User: The target is an ABM domain-containing protein from Venturia, possibly just one domain of it: MSTQSTIHITFELPPKSLPKFYNALKTLQQHVIAEPECVYFNCFELPKQPGKVRIVKIWNQDKKWRKEAQARKSYYEPFMRVVNALETKPKKVEALQPIEGFYFGR

The starting design is a 79-residue minibinder: NAAAAEAEDEEMMDEIEAVAYRAAANPGGGPDYALFVVQVLARQVKSLKVPRVKERTIRMVKRILSPADYRGFLALYHQ

Folding the sequences together gives this model.
Amino acid sequence: MSTQSTIHITFELPPKSLPKFYNALKTLQQHVIAEPECVYFNCFELPKQPGKVRIVKIWNQDKKWRKEAQARKSYYEPFMRVVNALETKPKKVEALQPIEGFYFGR
Amino acid sequence: NAAAAEAEDEEMMDEIEAVAYRAAANPGGGPDYALFVVQVLARQVKSLKVPRVKERTIRMVKRILSPADYRGFLALYHQ
Repeated sequence: MSTQSTIHITFELPPKSLPKFYNALKTLQQHVIAEPECVYFNCFELPKQPGKVRIVKIWNQDKKWRKEAQARKSYYEPFMRVVNALETKPKKVEALQPIEGFYFGR
Repeated sequence: NAAAAEAEDEEMMDEIEAVAYRAAANPGGGPDYALFVVQVLARQVKSLKVPRVKERTIRMVKRILSPADYRGFLALYHQ
């Protein structure tokens, strides 16, 4: 648990661009979930906020590992190109510190 | 508040660093790739809110990019 890193990334996109964004995200997801260190990946709409989309990733590694690994993963580049072309505001990146004892997954 | 803005900017700095390192590791990407990368970097650094994080990020970008790419980054950053 202390060696886990949780990242929320929120994007703001024109609602009509969502299909193109989701297609690029599906490709990115396949690469991310193939990594043995990835323990969670999901994508959410924010209710009543058209065009706001949040990705949640959890790695079973700390922030230092995540930063170094991400710098080596060229598979982020095609996704980055799509986001750069579509987003209406800069993405927001939030690191979250898990509180021990609350995790439950089915 | 000021602490929350700094924490958000530091996470974004890590994202920016990853972009810069991938670009430096791909010297054969060509001029179109180099232009795209410096455009992304300039935009992302402009989005930082806390001045000392922004200054630190610019110094980090300078250390990672080639001199030519850094000049391109600065030109776009100052637009």

Where do they meet?

Expert: The binder's first two helices cover a lysine- and arginine-rich site: a helical stretch of the target from Lys63 to Asn84, a loop bearing Glu87, Pro90 and Lys91, and a strand from Lys92 to Ala95. All structures and outcomes here are computed, with no experimental confirmation. Each step is compared with the parent sequence, the best design so far.

User: Binder Gln44, in helix 2, only grazes target Lys91. What does Gln44Tyr do?

Expert: It ranks better and is carried forward. Tyr44 rests on target Pro90 and Lys91, probably because a flat ring suits their nonpolar carbons. Binder Tyr21 and Arg22 also settle against target Arg72.

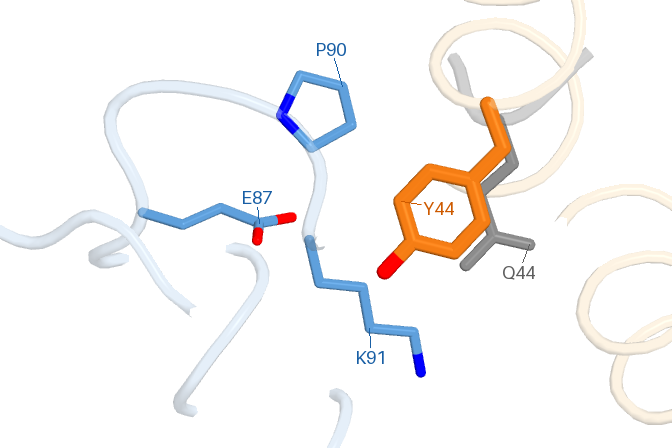
Gln44Tyr beside Glu87, Pro90 and Lys91, with the old side chain gray, the new one orange and target residues blue. Here and below, any dashes link polar atoms that lie close in one sampled model; the text follows the consensus of the predictions, so the two can differ.

User: Binder Glu15, in helix 1, lies against target Val93 and forms a salt bridge with Lys91. How about Glu15Phe?

Expert: That is predicted to weaken binding. Phe15 touches Lys91 but loses Val93, and its ring apparently cannot make up for the missing charge pair.

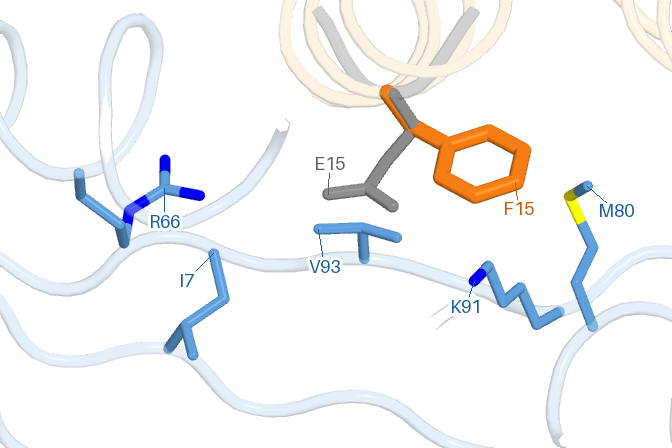
Glu15Phe with target Arg66, Lys91 and Val93.

User: Binder Val19, in helix 1, contacts target Met80. And Val19Phe?

Expert: The design ranks worse. Phe19 still meets Met80, but binder Tyr21 and Arg22 leave target Arg72, suggesting that the extra bulk shifts the helix.

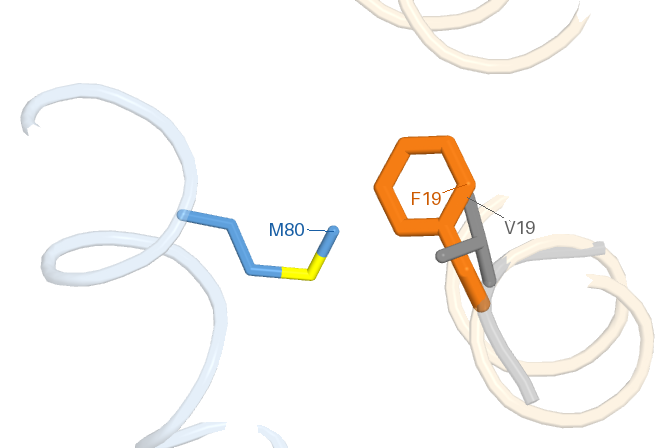
Val19Phe with target Met80.

User: Binder Val61, in helix 3, has no lasting target contact. What about Val61Ile?

Expert: The ranking barely moves, so the parent sequence stays. Ile61 makes no steady contact either, which likely explains the indifference.

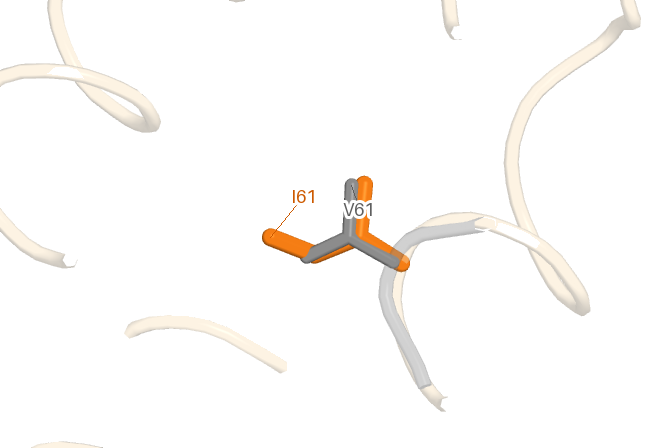
Val61Ile, with no target residue near enough to draw.

User: Besides Glu15's hold on Lys91, binder Tyr21 leans on target Arg72, while Arg22 pairs with Glu77 and hydrogen-bonds to the Ala71 backbone. What comes of Glu15Ser+Tyr21Thr+Arg22Lys?

Expert: It is expected to hurt greatly. No reliable pose emerges, so the new contacts are unknown. Losing an acid, a ring and arginine's branched tip may all matter, but their effects cannot be separated.

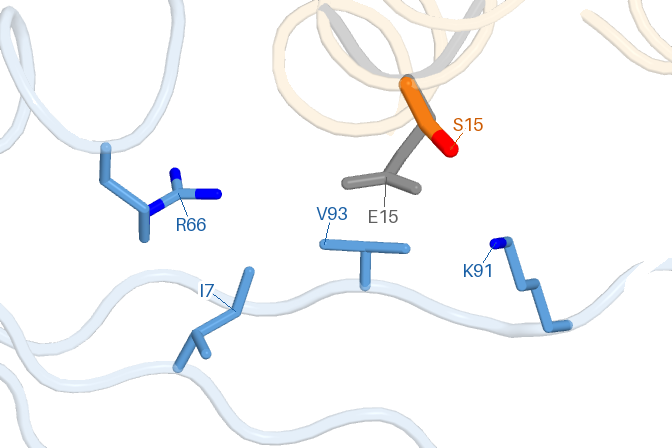
Glu15Ser, overlaid on the earlier design's pose, near target Lys91 and Val93.

User: Binder Tyr33, in helix 2, lies against target Glu77 and hydrogen-bonds to it. How does Tyr33Ile fare?

Expert: Worse than the parent sequence. Ile33 merely brushes target Arg81, and presumably lacks both the reach and the hydroxyl to engage Glu77.

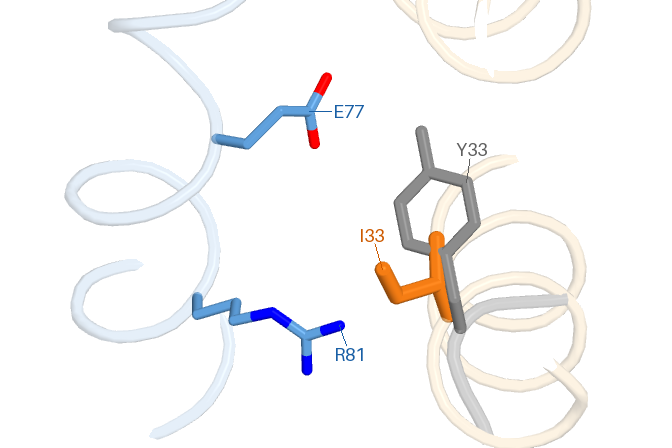
Tyr33Ile with target Glu77 and Arg81.

User: In helix 1, binder Asp14 pairs with target Lys63 and Lys67, Ala18 touches Ala71, and Tyr21 touches Arg72. What about Asp14Gln+Ala18Asn+Tyr21Phe?

Expert: This ranks far worse, and its placement on the target is uncertain. Neutralizing Asp14 or crowding Ala71 could be responsible, though no replacement is isolated.

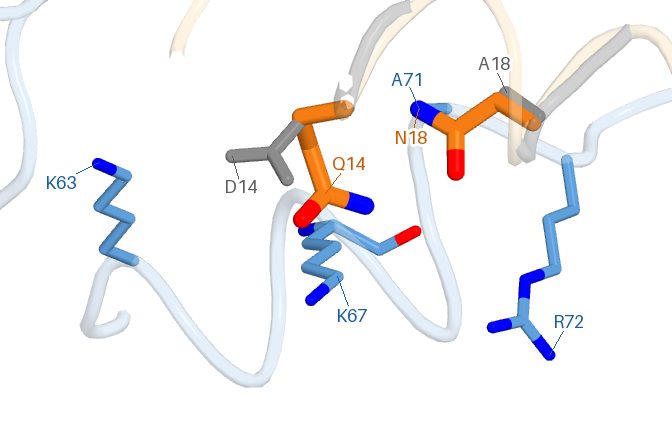
Asp14Gln and Ala18Asn, overlaid on the earlier design's pose, near target Lys63, Lys67 and Ala71.

User: Binder Ala5 in helix 1 and Asp32 and Ala34 in helix 2 have no steady target partners. What does Ala5Asp+Asp32Glu+Ala34Ser do?

Expert: The combination is expected to help and becomes the parent sequence. Glu32 forms a salt bridge with target Arg81, while Asp5 and Ser34 remain without partners. Glutamate's longer reach is a plausible reason, but the gain belongs to the set.

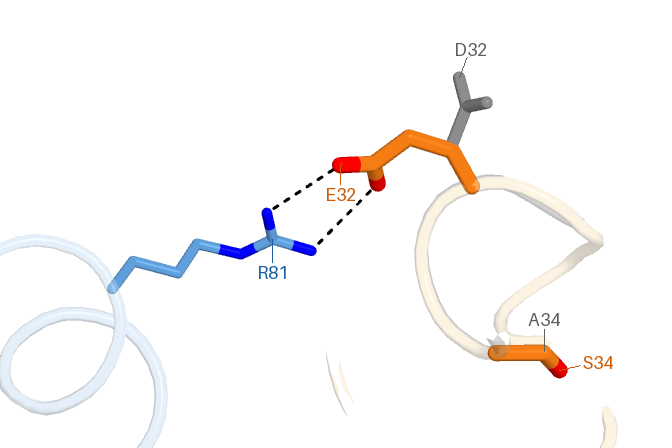
Asp32Glu and Ala34Ser with target Arg81.

User: In helix 1, binder Glu11 pairs with target Lys63 and touches Val93 and Ala95, Glu17 pairs with Lys67, and Arg22 with Glu77. And Glu11Ala+Glu17Gln+Arg22Tyr?

Expert: Predicted binding weakens sharply. Ala11 keeps only Val93, Gln17 skims Lys67, and Tyr22 rests on Glu77 with no charge to offer. Binder Ala18 and Tyr21 also lose their contacts, and Tyr33 its hydrogen bond. The combined loss of salt bridges probably loosens the interface.

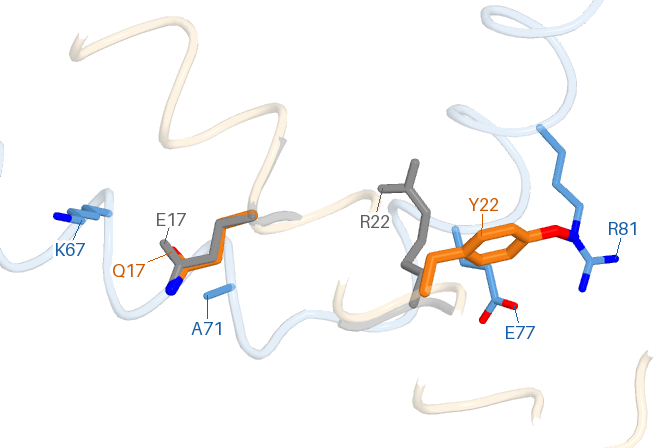
Arg22Tyr and Glu17Gln near target Lys67, Ala71 and Glu77, with the old binder overlaid on the new pose.

User: Binder Val40, in helix 2, sits against target Asn84. What about Val40Ile?

Expert: It ranks about level, and valine stays. Ile40 touches the same residue, so the added carbon seems tolerated without contributing.

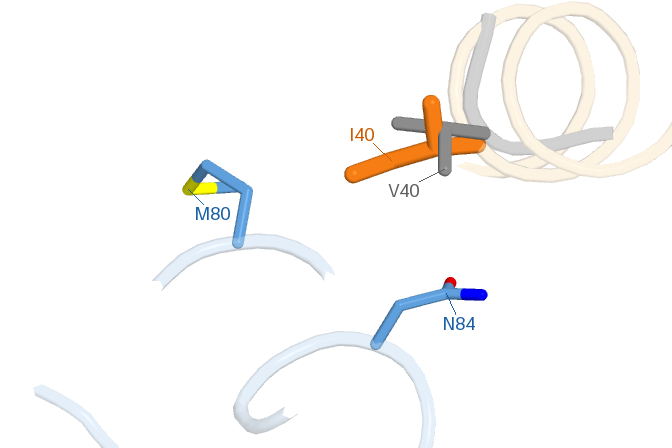
Val40Ile with target Met80 and Asn84.

User: Binder Glu15 pairs with target Lys91, Val19 touches Met80, and Glu32 pairs with Arg81. How does Glu15Asp+Val19Ala+Glu32Ile fare?

Expert: Far worse, with no dependable pose. The shorter side chains may fall short of their partners, and isoleucine cannot form a salt bridge, but the individual costs are unknown.

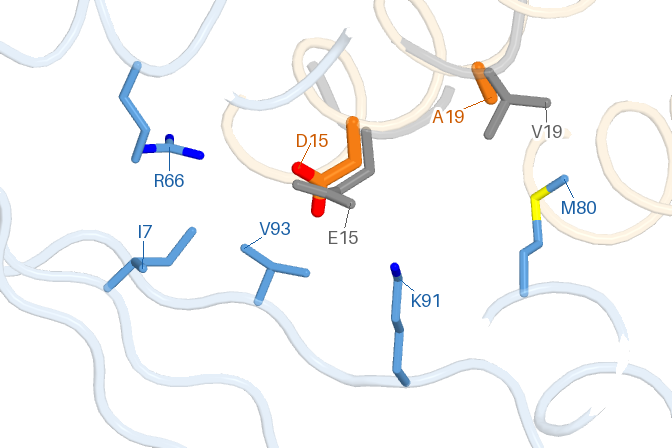
Glu15Asp and Val19Ala, overlaid on the earlier design's pose, near target Met80, Lys91 and Val93.

User: Binder Glu11 still spans target Lys63, Val93 and Ala95. What does Glu11Asp do?

Expert: It is predicted to strengthen binding and joins the parent sequence. Asp11 gives up the Lys63 salt bridge, lies along target Val93, Glu94 and Ala95, and hydrogen-bonds to the Ala95 backbone. Binder Met12 leaves Lys91. The shorter side chain seems to fit the strand more snugly.

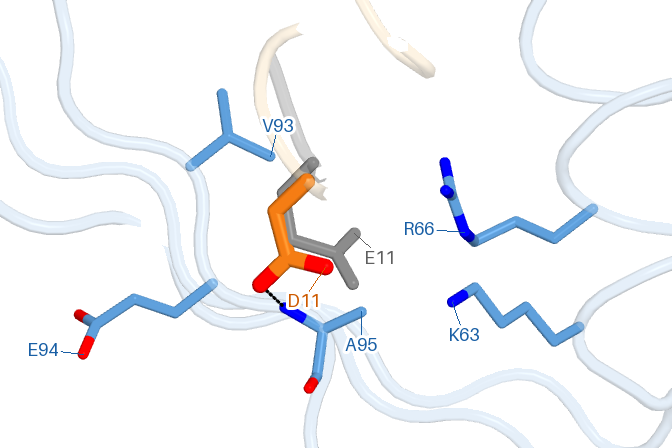
Glu11Asp with target Lys63, Val93, Glu94 and Ala95.

User: Binder Asp11 lines that strand, Tyr21 meets target Arg72, and Arg43, in helix 2, touches Pro90 and pairs with Glu87. And Asp11Ser+Tyr21Val+Arg43Ser?

Expert: A large drop in ranking follows, and the pose becomes unreliable. Trimming side chains at widely spaced points may leave too little grip, though none can be singled out.

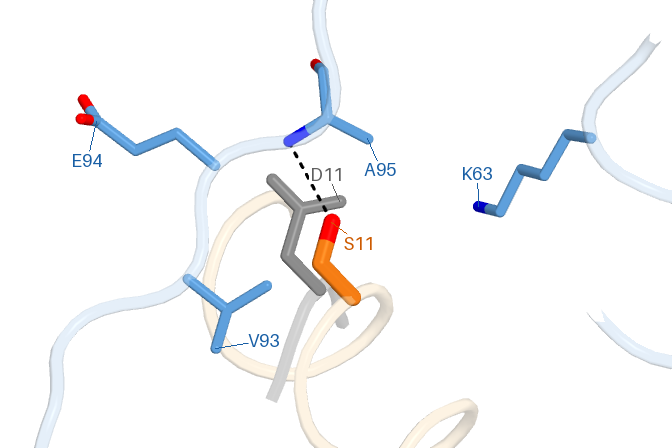
Asp11Ser with target Lys63, Val93, Glu94 and Ala95.

User: Binder Phe36, in helix 2, covers target Met80, Arg81 and Asn84. What about Phe36Asp?

Expert: That is expected to hurt. Asp36 hardly reaches Arg81 and loses the others. Despite the nearby positive charge, this patch appears to prefer a broad nonpolar surface.

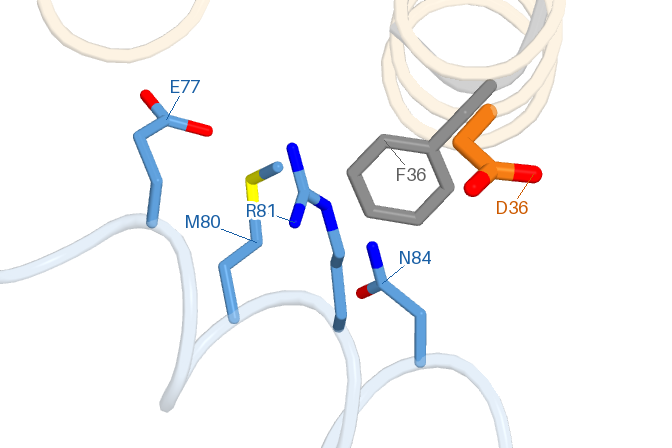
Phe36Asp with target Met80, Arg81 and Asn84.

User: Binder Asp11 touches the target strand and hydrogen-bonds to Ala95. How does Asp11Pro compare?

Expert: It ranks much the same, so aspartate stays. Pro11 keeps the Val93, Glu94 and Ala95 contacts without the hydrogen bond. Binder Glu8 also leaves target Lys92, and Tyr44 loses a hydrogen bond to Glu87. This suggests that a compact fit matters more at position 11 than charge or hydrogen bonding.

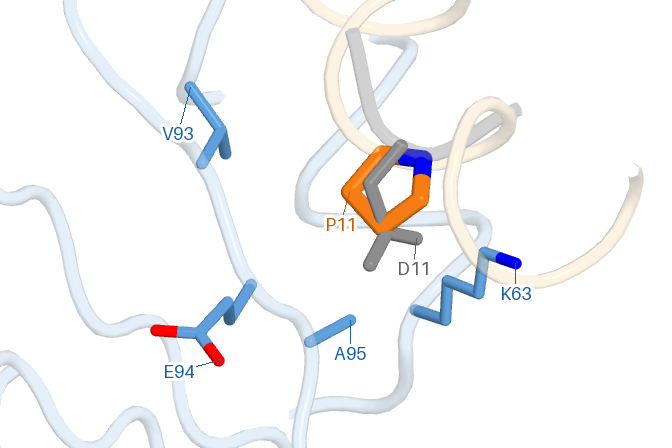
Asp11Pro with target Val93, Glu94 and Ala95.

User: Binder Tyr33 still hydrogen-bonds to target Glu77. What does Tyr33Glu do?

Expert: It ranks worse. Glu33 gains a salt bridge with target Arg81 but puts a negative charge beside Glu77. Like isoleucine, it gives up tyrosine's packing and hydrogen bond, the likely shared cost.

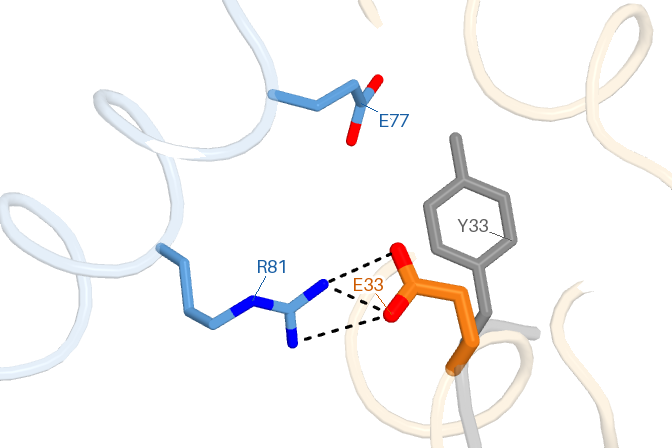
Tyr33Glu with target Glu77 and Arg81.

User: Which design is best overall?

Expert: The one carrying Ala5Asp+Glu11Asp+Asp32Glu+Ala34Ser+Gln44Tyr, which ranks far better than the start and has a confidently predicted interface: NAAADEAEDEDMMDEIEAVAYRAAANPGGGPEYSLFVVQVLARYVKSLKVPRVKERTIRMVKRILSPADYRGFLALYHQ

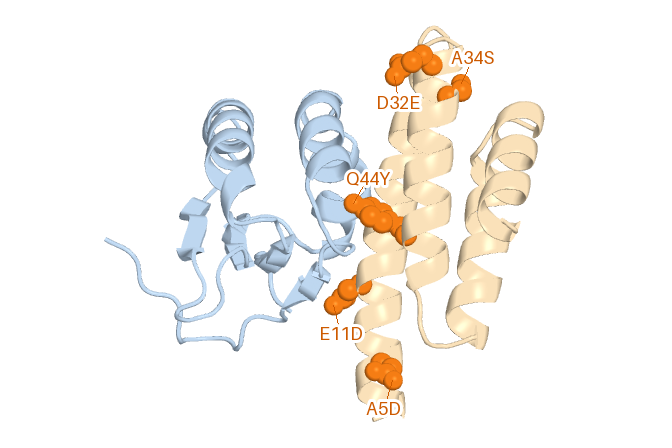
The final complex, with the target pale blue, the binder pale orange and side chains that differ from the start as orange spheres.

User: What does this target want from a binder?

Expert: The predictions favor aromatic rings on binder helix 2: Tyr44 over target Pro90 and Lys91, Phe36 over Met80, Arg81 and Asn84, and Tyr33 bonded to Glu77. On helix 1, they favor compact aspartate or proline at position 11 against the target strand, Glu15 paired with Lys91, and the modest bulk of Val19 at Met80.

Other contacts look worth keeping, though they change only in combinations: binder Asp14 with target Lys63 and Lys67, Tyr21 with Arg72, Arg22 with Glu77, Glu32 with Arg81, and Arg43 with Glu87. Positions 40 and 61 accept valine or isoleucine.

The predictions argue against phenylalanine at 15 or 19, trading the rings at 33 or 36 for acids, isoleucine at 33, and stripping several contacts at once.